Q: What are the two starting sequences?

A: The target is pyrroloquinoline quinone biosynthesis protein PqqD, from Pseudomonadota: MIGPDARPMLAKGVRLREDRVRGGHNLLAPEHVLRVNASSAAILALCDGARGIDEIAEILASTYQGERERIAQDVRALLADLMARRLVET

The binder is a nanobody: QVQLVESGGGLVQAGDSLRLSCAASGLVSRISQMGWFRQAPGREREFVASIEVNSGITYGTDSVKGRFAISRDNAKNTMYLQMNSLKPEDTAVYYCAAQRLFNIDDDYDYWGQGTQVTVSS

This is the structural model for those sequences.
């Protein structure tokens, strides 16, 4: 469960790299590689330990055609999944 | 829910051109990327080309580079694949596919039914 004051960031040793051949991005961890699409990578690029979920959603609402609340729900769902995989921390 | 409908396939001669279309409908605001894949008999489905909806950045596999061009009309939510200098090796069923926003895997979530392209020598 991600609290309202959470400031997510990539877990230690996890990096995000663009795949310029096929598009998308690789989320590189010591144990494995996970591919993510461009919009999920945009969320992760804002996960710097300094931004809350509402701020991330506000920034993304200016880029993607969607309501801020819906984007915030999608951000929370993605981050909850990545936290379960130990790729994101709060 | 997003529906994808391909059109423009057919039988042509080597060296000819075709333009495939893929019309997207439904919750199209939730699409982040659209792409074309193809599958020839007895072969695995392979990536051909894709386009990011927001940025317009395009990607394409080496075997079609310089011959195929992908584009999108945002107002019509329609993606195109212009196929020039067609070869018999391009014979396949071509599928339109789309990724939803904020997908965790690089999987395409929505698929069309496919359109047959046959290139005779």
């Amino acid at each position: 469960m991600i609290g309202p004051d959470a400031r997510p960031m990539l877990a230690k040793g996890v990096r995000l790299r663009e795949d310029r051949v096929r598009g998308g991005h690789n989320l590189l961890a010591p144990e494995h590689v996970l591919r993510v699409n461009a919009s999920s990578a945009a969320i992760l690029a804002l996960c710097d330990g300094a931004r809350g979920i509402d701020e991330i959603a506000e920034i993304l609402a200016s880029t993607y055609q969607g309501e801020r609340e819906r984007i915030a729900q999608d951000v929370r769902a993605l981050l909850a999944d990545l936290m379960a995989r130990r790729l994101v921390e709060t | 829910q997003v529906q994808l409908v391909e059109s423009g396939g057919g039988l042509v001669q080597a060296g000819d051109s075709l333009r495939l279309s893929c019309a997207a409908s439904g919750l199209v605001s939730r699409i982040s990327q659209m792409g074309w894949f193809r599958q020839a008999p007895g072969r695995e489905r392979e990536f051909v080309a894709s386009i990011e909806v927001n940025s317009g950045i395009t990607y394409g596999t080496d075997s079609v580079k310089g011959r195929f061009a992908i584009s999108r009309d945002n107002a019509k939510n329609t993606m195109y694949l212009q196929m020039n200098s067609l070869k018999p090796e391009d014979t396949a069923v071509y599928y339109c596919a789309a990724q939803r926003l904020f997908n965790i895997d690089d999987d395409y979530d929505y698929w069309g039914q496919g359109t047959q392209v046959t290139v005779s020598s």

Q: Where do they meet?

A: The nanobody's CDR3 loop lies along target residues Leu34 to Ser40 and reaches the helical surface around target Ile43, Tyr64, Ile71 and Leu78. CDR2 touches the target loop around Arg22. Numbering is sequential along each chain and follows no antibody scheme. All structures and binding effects here are predicted by computation, not measured in a laboratory.

Q: The starting design is the first parent sequence. What do Phe102Asp and Ile104Asp in CDR3 do to it?

A: The variant scores far below it and has no reliable pose. Phe102 rests against target Ser39, Ile43, Ile71 and Asp74, and Ile104 against target Leu34, Leu78, Asp81 and Leu82. Carboxylates are probably a poor fit for one or both patches, since each mixes hydrophobic and acidic residues.

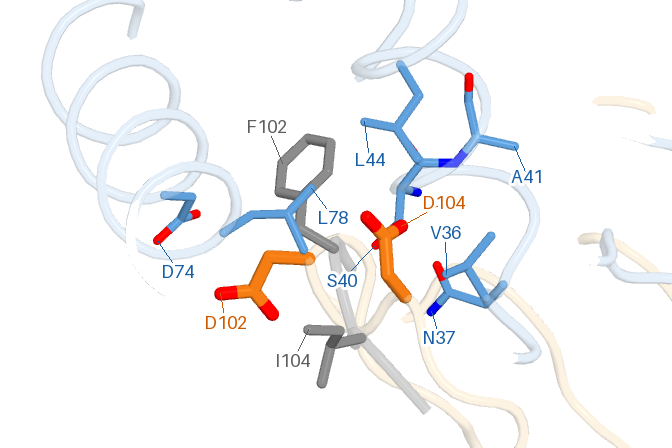
Phe102Asp and Ile104Asp, overlaid on the parent's pose near target Ser40, Asp74 and Leu78, with old side chains gray, new ones orange and target residues blue. Each close-up shows one of several predicted models, with close polar atoms joined by dashes; only those that persist from model to model count as bonds in the text.

Q: What about Ser50Asn in CDR2 with Phe102Gln?

A: The pair underperforms badly in silico. Ser50 only grazes target Arg22, so losing the well-packed ring of Phe102 seems the likelier cause, but the variant cannot be placed with confidence.

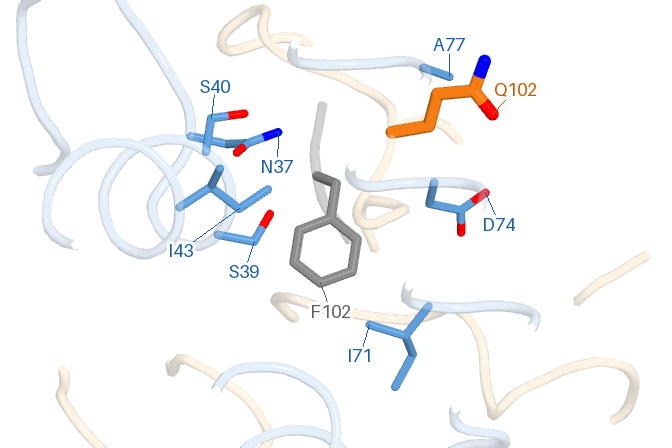
Phe102Gln near target Ile43, Ile71 and Asp74.

Q: And Ser32Arg in CDR1 with Ser50Thr?

A: This design is much less likely to bind, by the model, and again no dependable pose emerges. Ser32 lightly touches target Asn37 and Ser39, where arginine may be too long, although Thr50 could also be responsible.

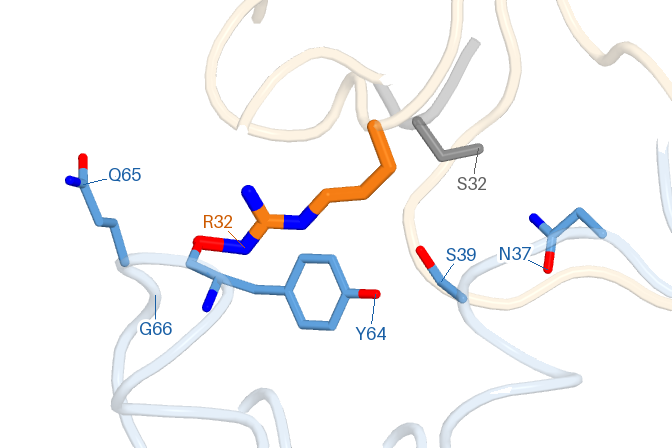
Ser32Arg near target Asn37, Ser39 and Tyr64.

Q: How do Asn103Lys and Ile104Thr in CDR3 fare?

A: They score far above the start and give the new parent sequence. Lys103 keeps the backbone hydrogen bond to target Ser40, packs against target Asn37 and bonds to it, including backbone to backbone. Thr104 only brushes the patch that isoleucine covered. Binder Ser32 gains hydrogen bonding to target Ser39, while Phe102 loses its bond to target Ser40. The loop may sit better overall, but neither substitution can be credited alone.

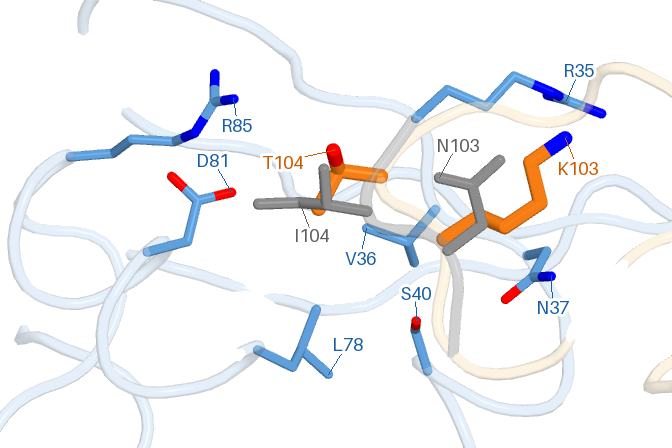
Asn103Lys and Ile104Thr near target Asn37, Ser40 and Leu78.

Q: What follows from Ser29Arg in CDR1 and Asp105Gly in CDR3?

A: They are predicted to stabilize the complex, and both are kept. Position 29 shifts its faint contact from target Tyr64 to Gln65. Gly105 retains backbone pairing with target Arg35 but not Asn37, and Phe102 now reaches target Tyr64. Glycine may let the loop settle differently, though other contacts fade and the gain has no clear explanation.

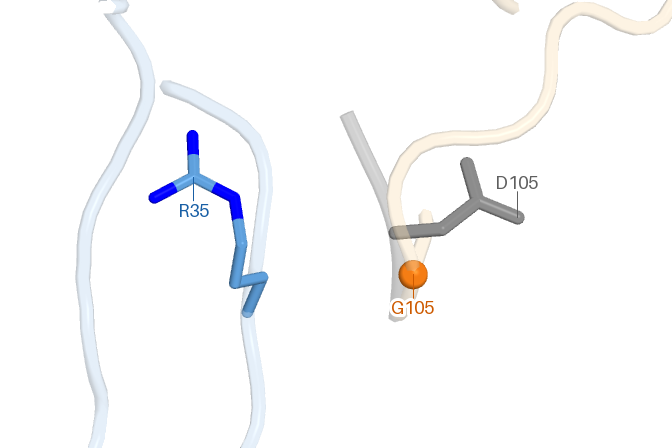
Asp105Gly beside target Arg35.

Q: What about Ser32Val with Asp106Thr in CDR3?

A: That variant is far inferior by the score. Val32 trades the hydrogen bond to target Ser39 for packing on Ser39 and Tyr64. Asp106 forms salt bridges with target Arg22 and Arg35, whereas threonine only packs against and hydrogen-bonds to Arg35. Removing the charge beside these arginines is plausibly costly.

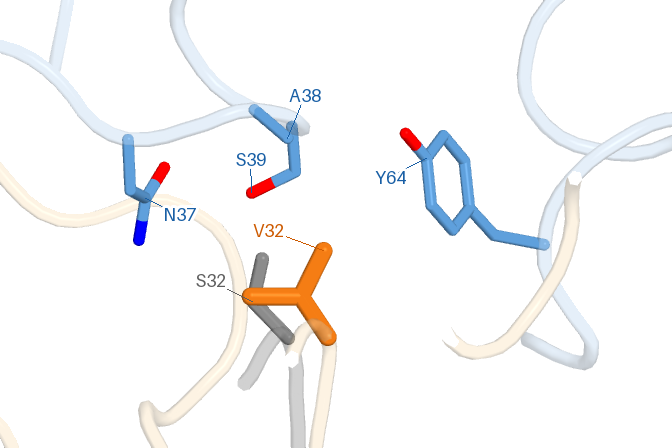
Ser32Val near target Ser39 and Tyr64.

Q: And Tyr59Met in CDR2 with Asp106Glu?

A: They score below the parent sequence. Met59 still meets target Arg22 and Gly23 but loses Arg20. Glu106 keeps the salt bridge to target Arg22 but not Arg35, and Phe102 slips off target Ile71. The acid's length may therefore matter as well as its charge.

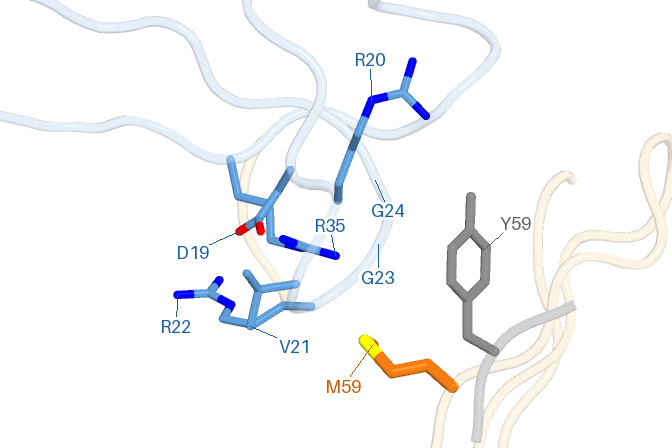
Tyr59Met near target Arg20, Arg22 and Gly23.

Q: How does the trial of Tyr59Thr and Phe102Met turn out?

A: It is predicted to destabilize the complex greatly. Thr59 hardly reaches the target loop that tyrosine lies against. Met102 keeps target Ile43 and gains Leu78 but gives up Tyr64 and Ile71. Broad aromatic faces seem to fit better at one or both positions.

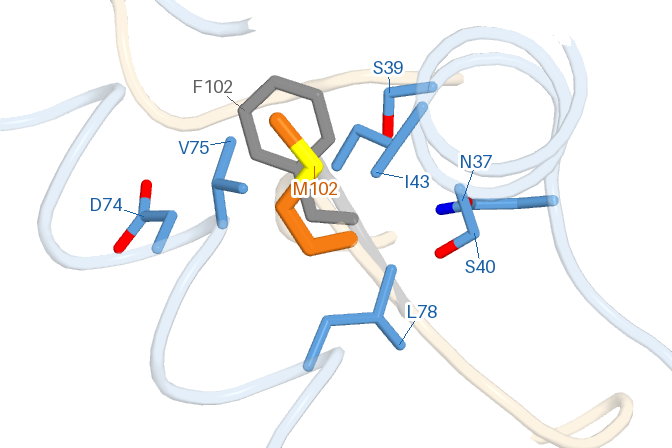
Phe102Met near target Ile43, Asp74 and Leu78.

Q: What do Arg29Tyr and Lys103Val do?

A: Together they underperform in silico. Tyr29 adds packing on target Gln65 and Gly66, while Val103 keeps the backbone pairing with target Asn37 but loses other hydrogen bonding to it. Extra contact at the rim does not ensure a gain.

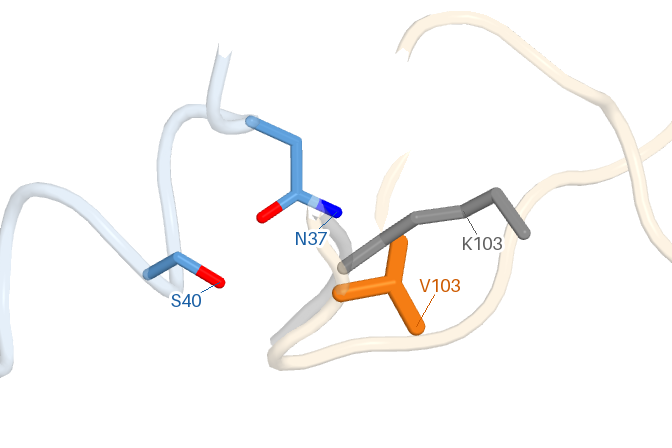
Lys103Val beside target Asn37 and Ser40.

Q: And Lys103Phe with Asp106Ser?

A: Binding becomes less likely, by the model. Phe103 preserves lysine's backbone bonds, but Ser106 loses the salt bridges to target Arg22 and Arg35. Binder Arg30 also loses its bridge to target Asp74, so weaker charge pairing is a reasonable explanation.

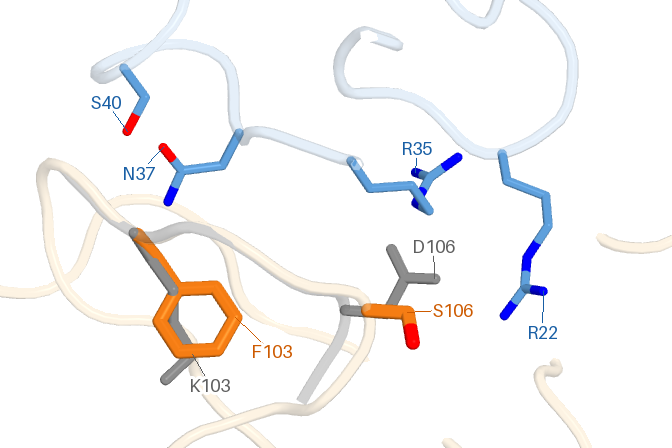
Lys103Phe and Asp106Ser near target Arg22, Arg35 and Asn37.

Q: What happens with Arg30Asp in CDR1 and Thr104Tyr?

A: The result is inferior by the score. Asp30 bridges to target Arg70, replacing a repulsion but forfeiting the bridge to target Asp74. Thr104 by now leans on target Leu34; tyrosine adds target Val36, Leu78 and Arg85, with hydrogen bonds to Asp81 and Arg85. These richer contacts do not explain the decline, though binder Arg100 now sits near the like charge of target Arg70.

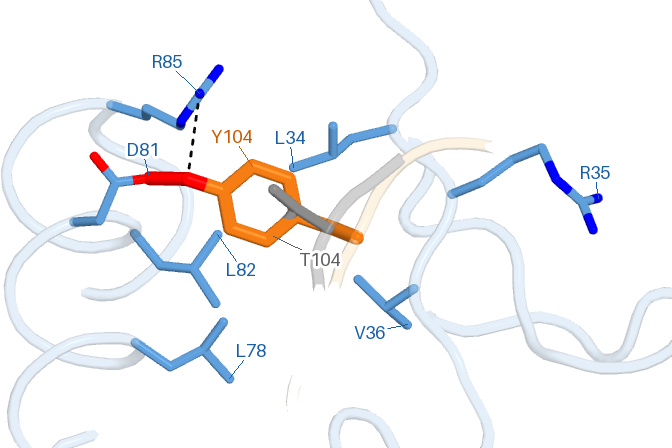
Thr104Tyr near target Leu34, Asp81 and Arg85.

Q: What about Ile57Lys in CDR2 and Arg100Lys in CDR3?

A: This pair outperforms the parent sequence in silico and is carried forward. Ile57 has no lasting target contact, whereas Lys57 forms a salt bridge with target Glu18. Lys100 keeps the backbone bond to target Asn37, and Phe102 regains its bond to target Ser40. The new bridge may contribute, but it is not tested alone.

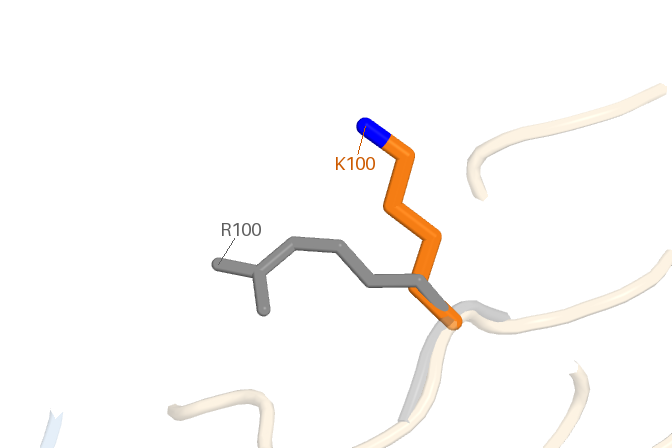
Arg100Lys, with no target residue close enough to be drawn.

Q: How do Phe102Asn and Lys103Phe fare?

A: They score far below the new parent sequence, and the variant has no trustworthy placement on the target. In the parent, Phe102 nestles among target Ser39, Ile43, Tyr64, Ile71 and Asp74, while the backbone of Lys103 bonds to target Asn37 and Ser40. Phe103 keeps those bonds when paired with Ser106, so suspicion falls mainly on Asn102. Like aspartate and glutamine, asparagine is probably too polar to stand in for the ring.

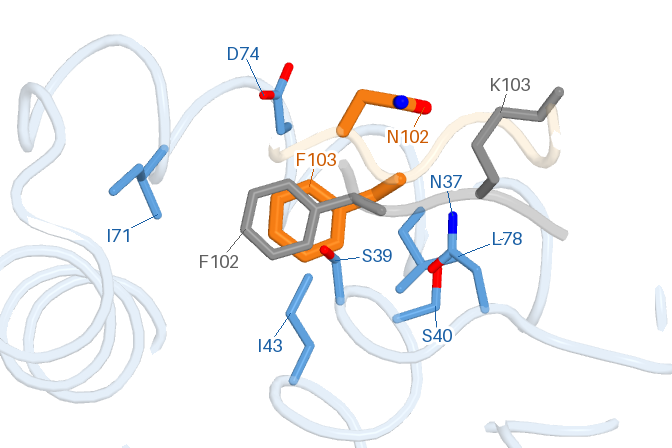
Phe102Asn and Lys103Phe near target Asn37, Ile43, Ile71 and Asp74.

Q: And Arg29Met with Lys100Val?

A: This combination underperforms in silico. Position 29 remains marginal near target Gln65, and Val100 keeps the backbone bond to target Asn37. Both substitutions remove a positive charge, and Phe102 loses its bond to target Ser40, but the contacts offer little explanation.

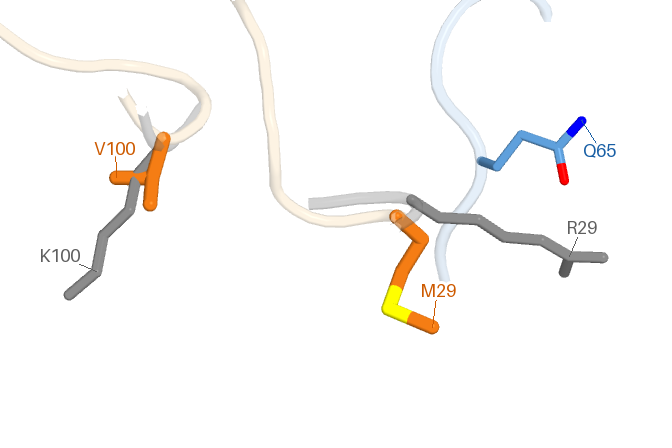
Arg29Met and Lys100Val, with target Gln65 drawn.

Q: What comes of Arg30Ala and Ser32His?

A: The variant scores about level with the parent sequence, which stays as it is. Ala30 only skims target Arg70, giving up the salt bridge to target Asp74 but also removing a close pair of like charges. His32 exchanges the hydrogen bond to target Ser39 for packing against target Asn37 and Ala38, while binder Glu52 loses its contact with that alanine. Gains and losses may roughly cancel, and Arg30 appears dispensable, at least alongside His32.

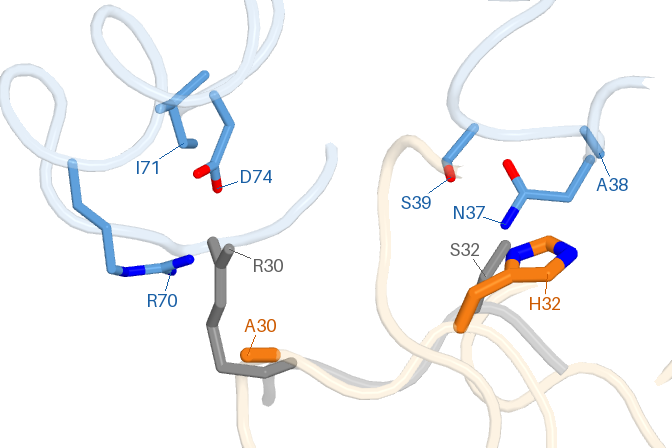
Arg30Ala and Ser32His near target Asn37, Ala38, Arg70 and Asp74.

Q: What do Leu101Ile and Gly105Ser in CDR3 do?

A: They are predicted to destabilize the complex. Ile101 keeps leucine's contact with target Tyr64 and adds target Ser39, and Ser105 pairs with the backbone of target Arg35 just as glycine does. The contacts do not account for the loss. Isoleucine branches closer to the backbone than leucine, and serine allows fewer conformations than glycine, so either could strain the loop.

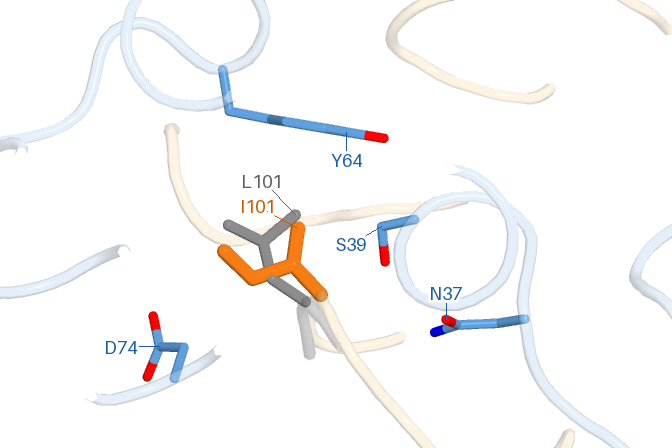
Leu101Ile near target Ser39 and Tyr64.

Q: What about Ser32Asp with Asn54Val in CDR2?

A: The design is superior by the score and becomes the parent sequence. Asp32 keeps serine's hydrogen bond to target Ser39, adds bonds to the backbone of target Ala38 and Ser39, and sits against target Asn37 and Ala38. A short carboxylate suits the exposed backbone amides at the start of a helix, which may be what helps here. Val54 lies against target Tyr64 as asparagine does, but with a nonpolar surface. Binder Leu101 gains contact with target Ser39, while Phe102 loses its bond to target Ser40. The effects of the two substitutions cannot be separated.

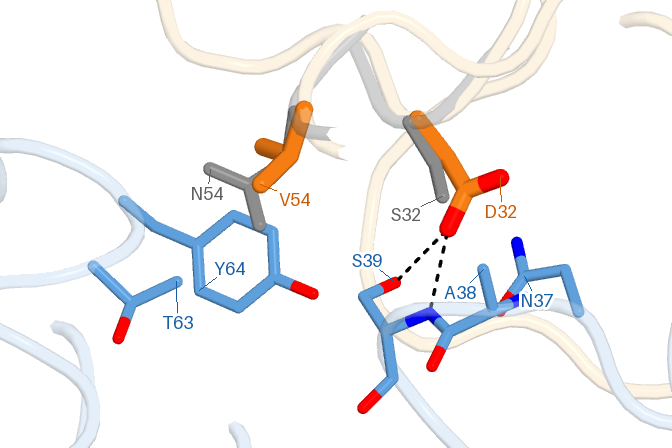
Ser32Asp and Asn54Val near target Asn37, Ala38, Ser39 and Tyr64.

Q: Which design is best overall?

A: That last one, which scores far above the start and has a confidently predicted interface. It carries Ser29Arg, Ser32Asp, Asn54Val, Ile57Lys, Arg100Lys, Asn103Lys, Ile104Thr and Asp105Gly.

Its sequence is: QVQLVESGGGLVQAGDSLRLSCAASGLVRRIDQMGWFRQAPGREREFVASIEVVSGKTYGTDSVKGRFAISRDNAKNTMYLQMNSLKPEDTAVYYCAAQKLFKTGDDYDYWGQGTQVTVSS

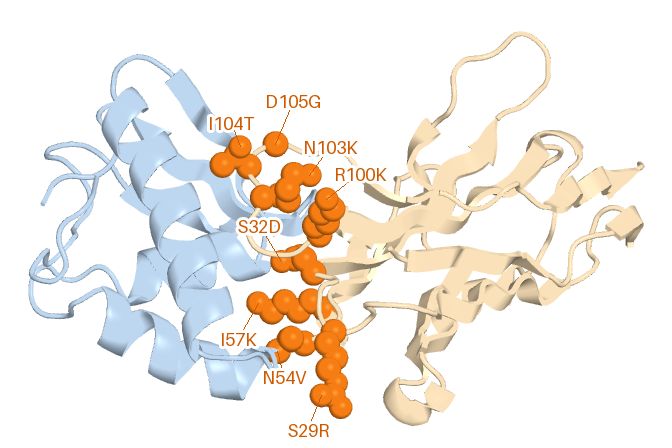
The whole final complex, with the target pale blue, the binder pale orange and the side chains that differ from the start as orange spheres.

Q: So what does this target want from a binder?

A: The predictions favor a CDR3 whose backbone pairs with target Arg35 and Asn37, here through Gly105 and Lys103, with phenylalanine at binder position 102 against target Ile43, Tyr64 and Ile71. They also favor aspartate at 106, facing target Arg35. Every variant that replaces Phe102 or Asp106 scores below its parent, though always with a second substitution present.

Around that core, the favored design has a short acid at binder position 32 bonding to target Ala38 and Ser39, a lysine at 57 opposite target Glu18, and an aromatic ring at 59 against target Arg22 and Gly23. Nonpolar side chains at 54 and 101 meet target Tyr64, and a small threonine suffices at 104. Since the substitutions come in pairs, these individual preferences are inferences.

Above all, the predictions argue against polar or acidic side chains at binder position 102, and then against a neutral or longer side chain at 106. Arginine or valine at 32 and loss of the ring at 59 also appear only in poorer designs. Added contact alone is an unreliable guide: tyrosine at 29 or 104 touches more of the target, yet both designs underperform in silico.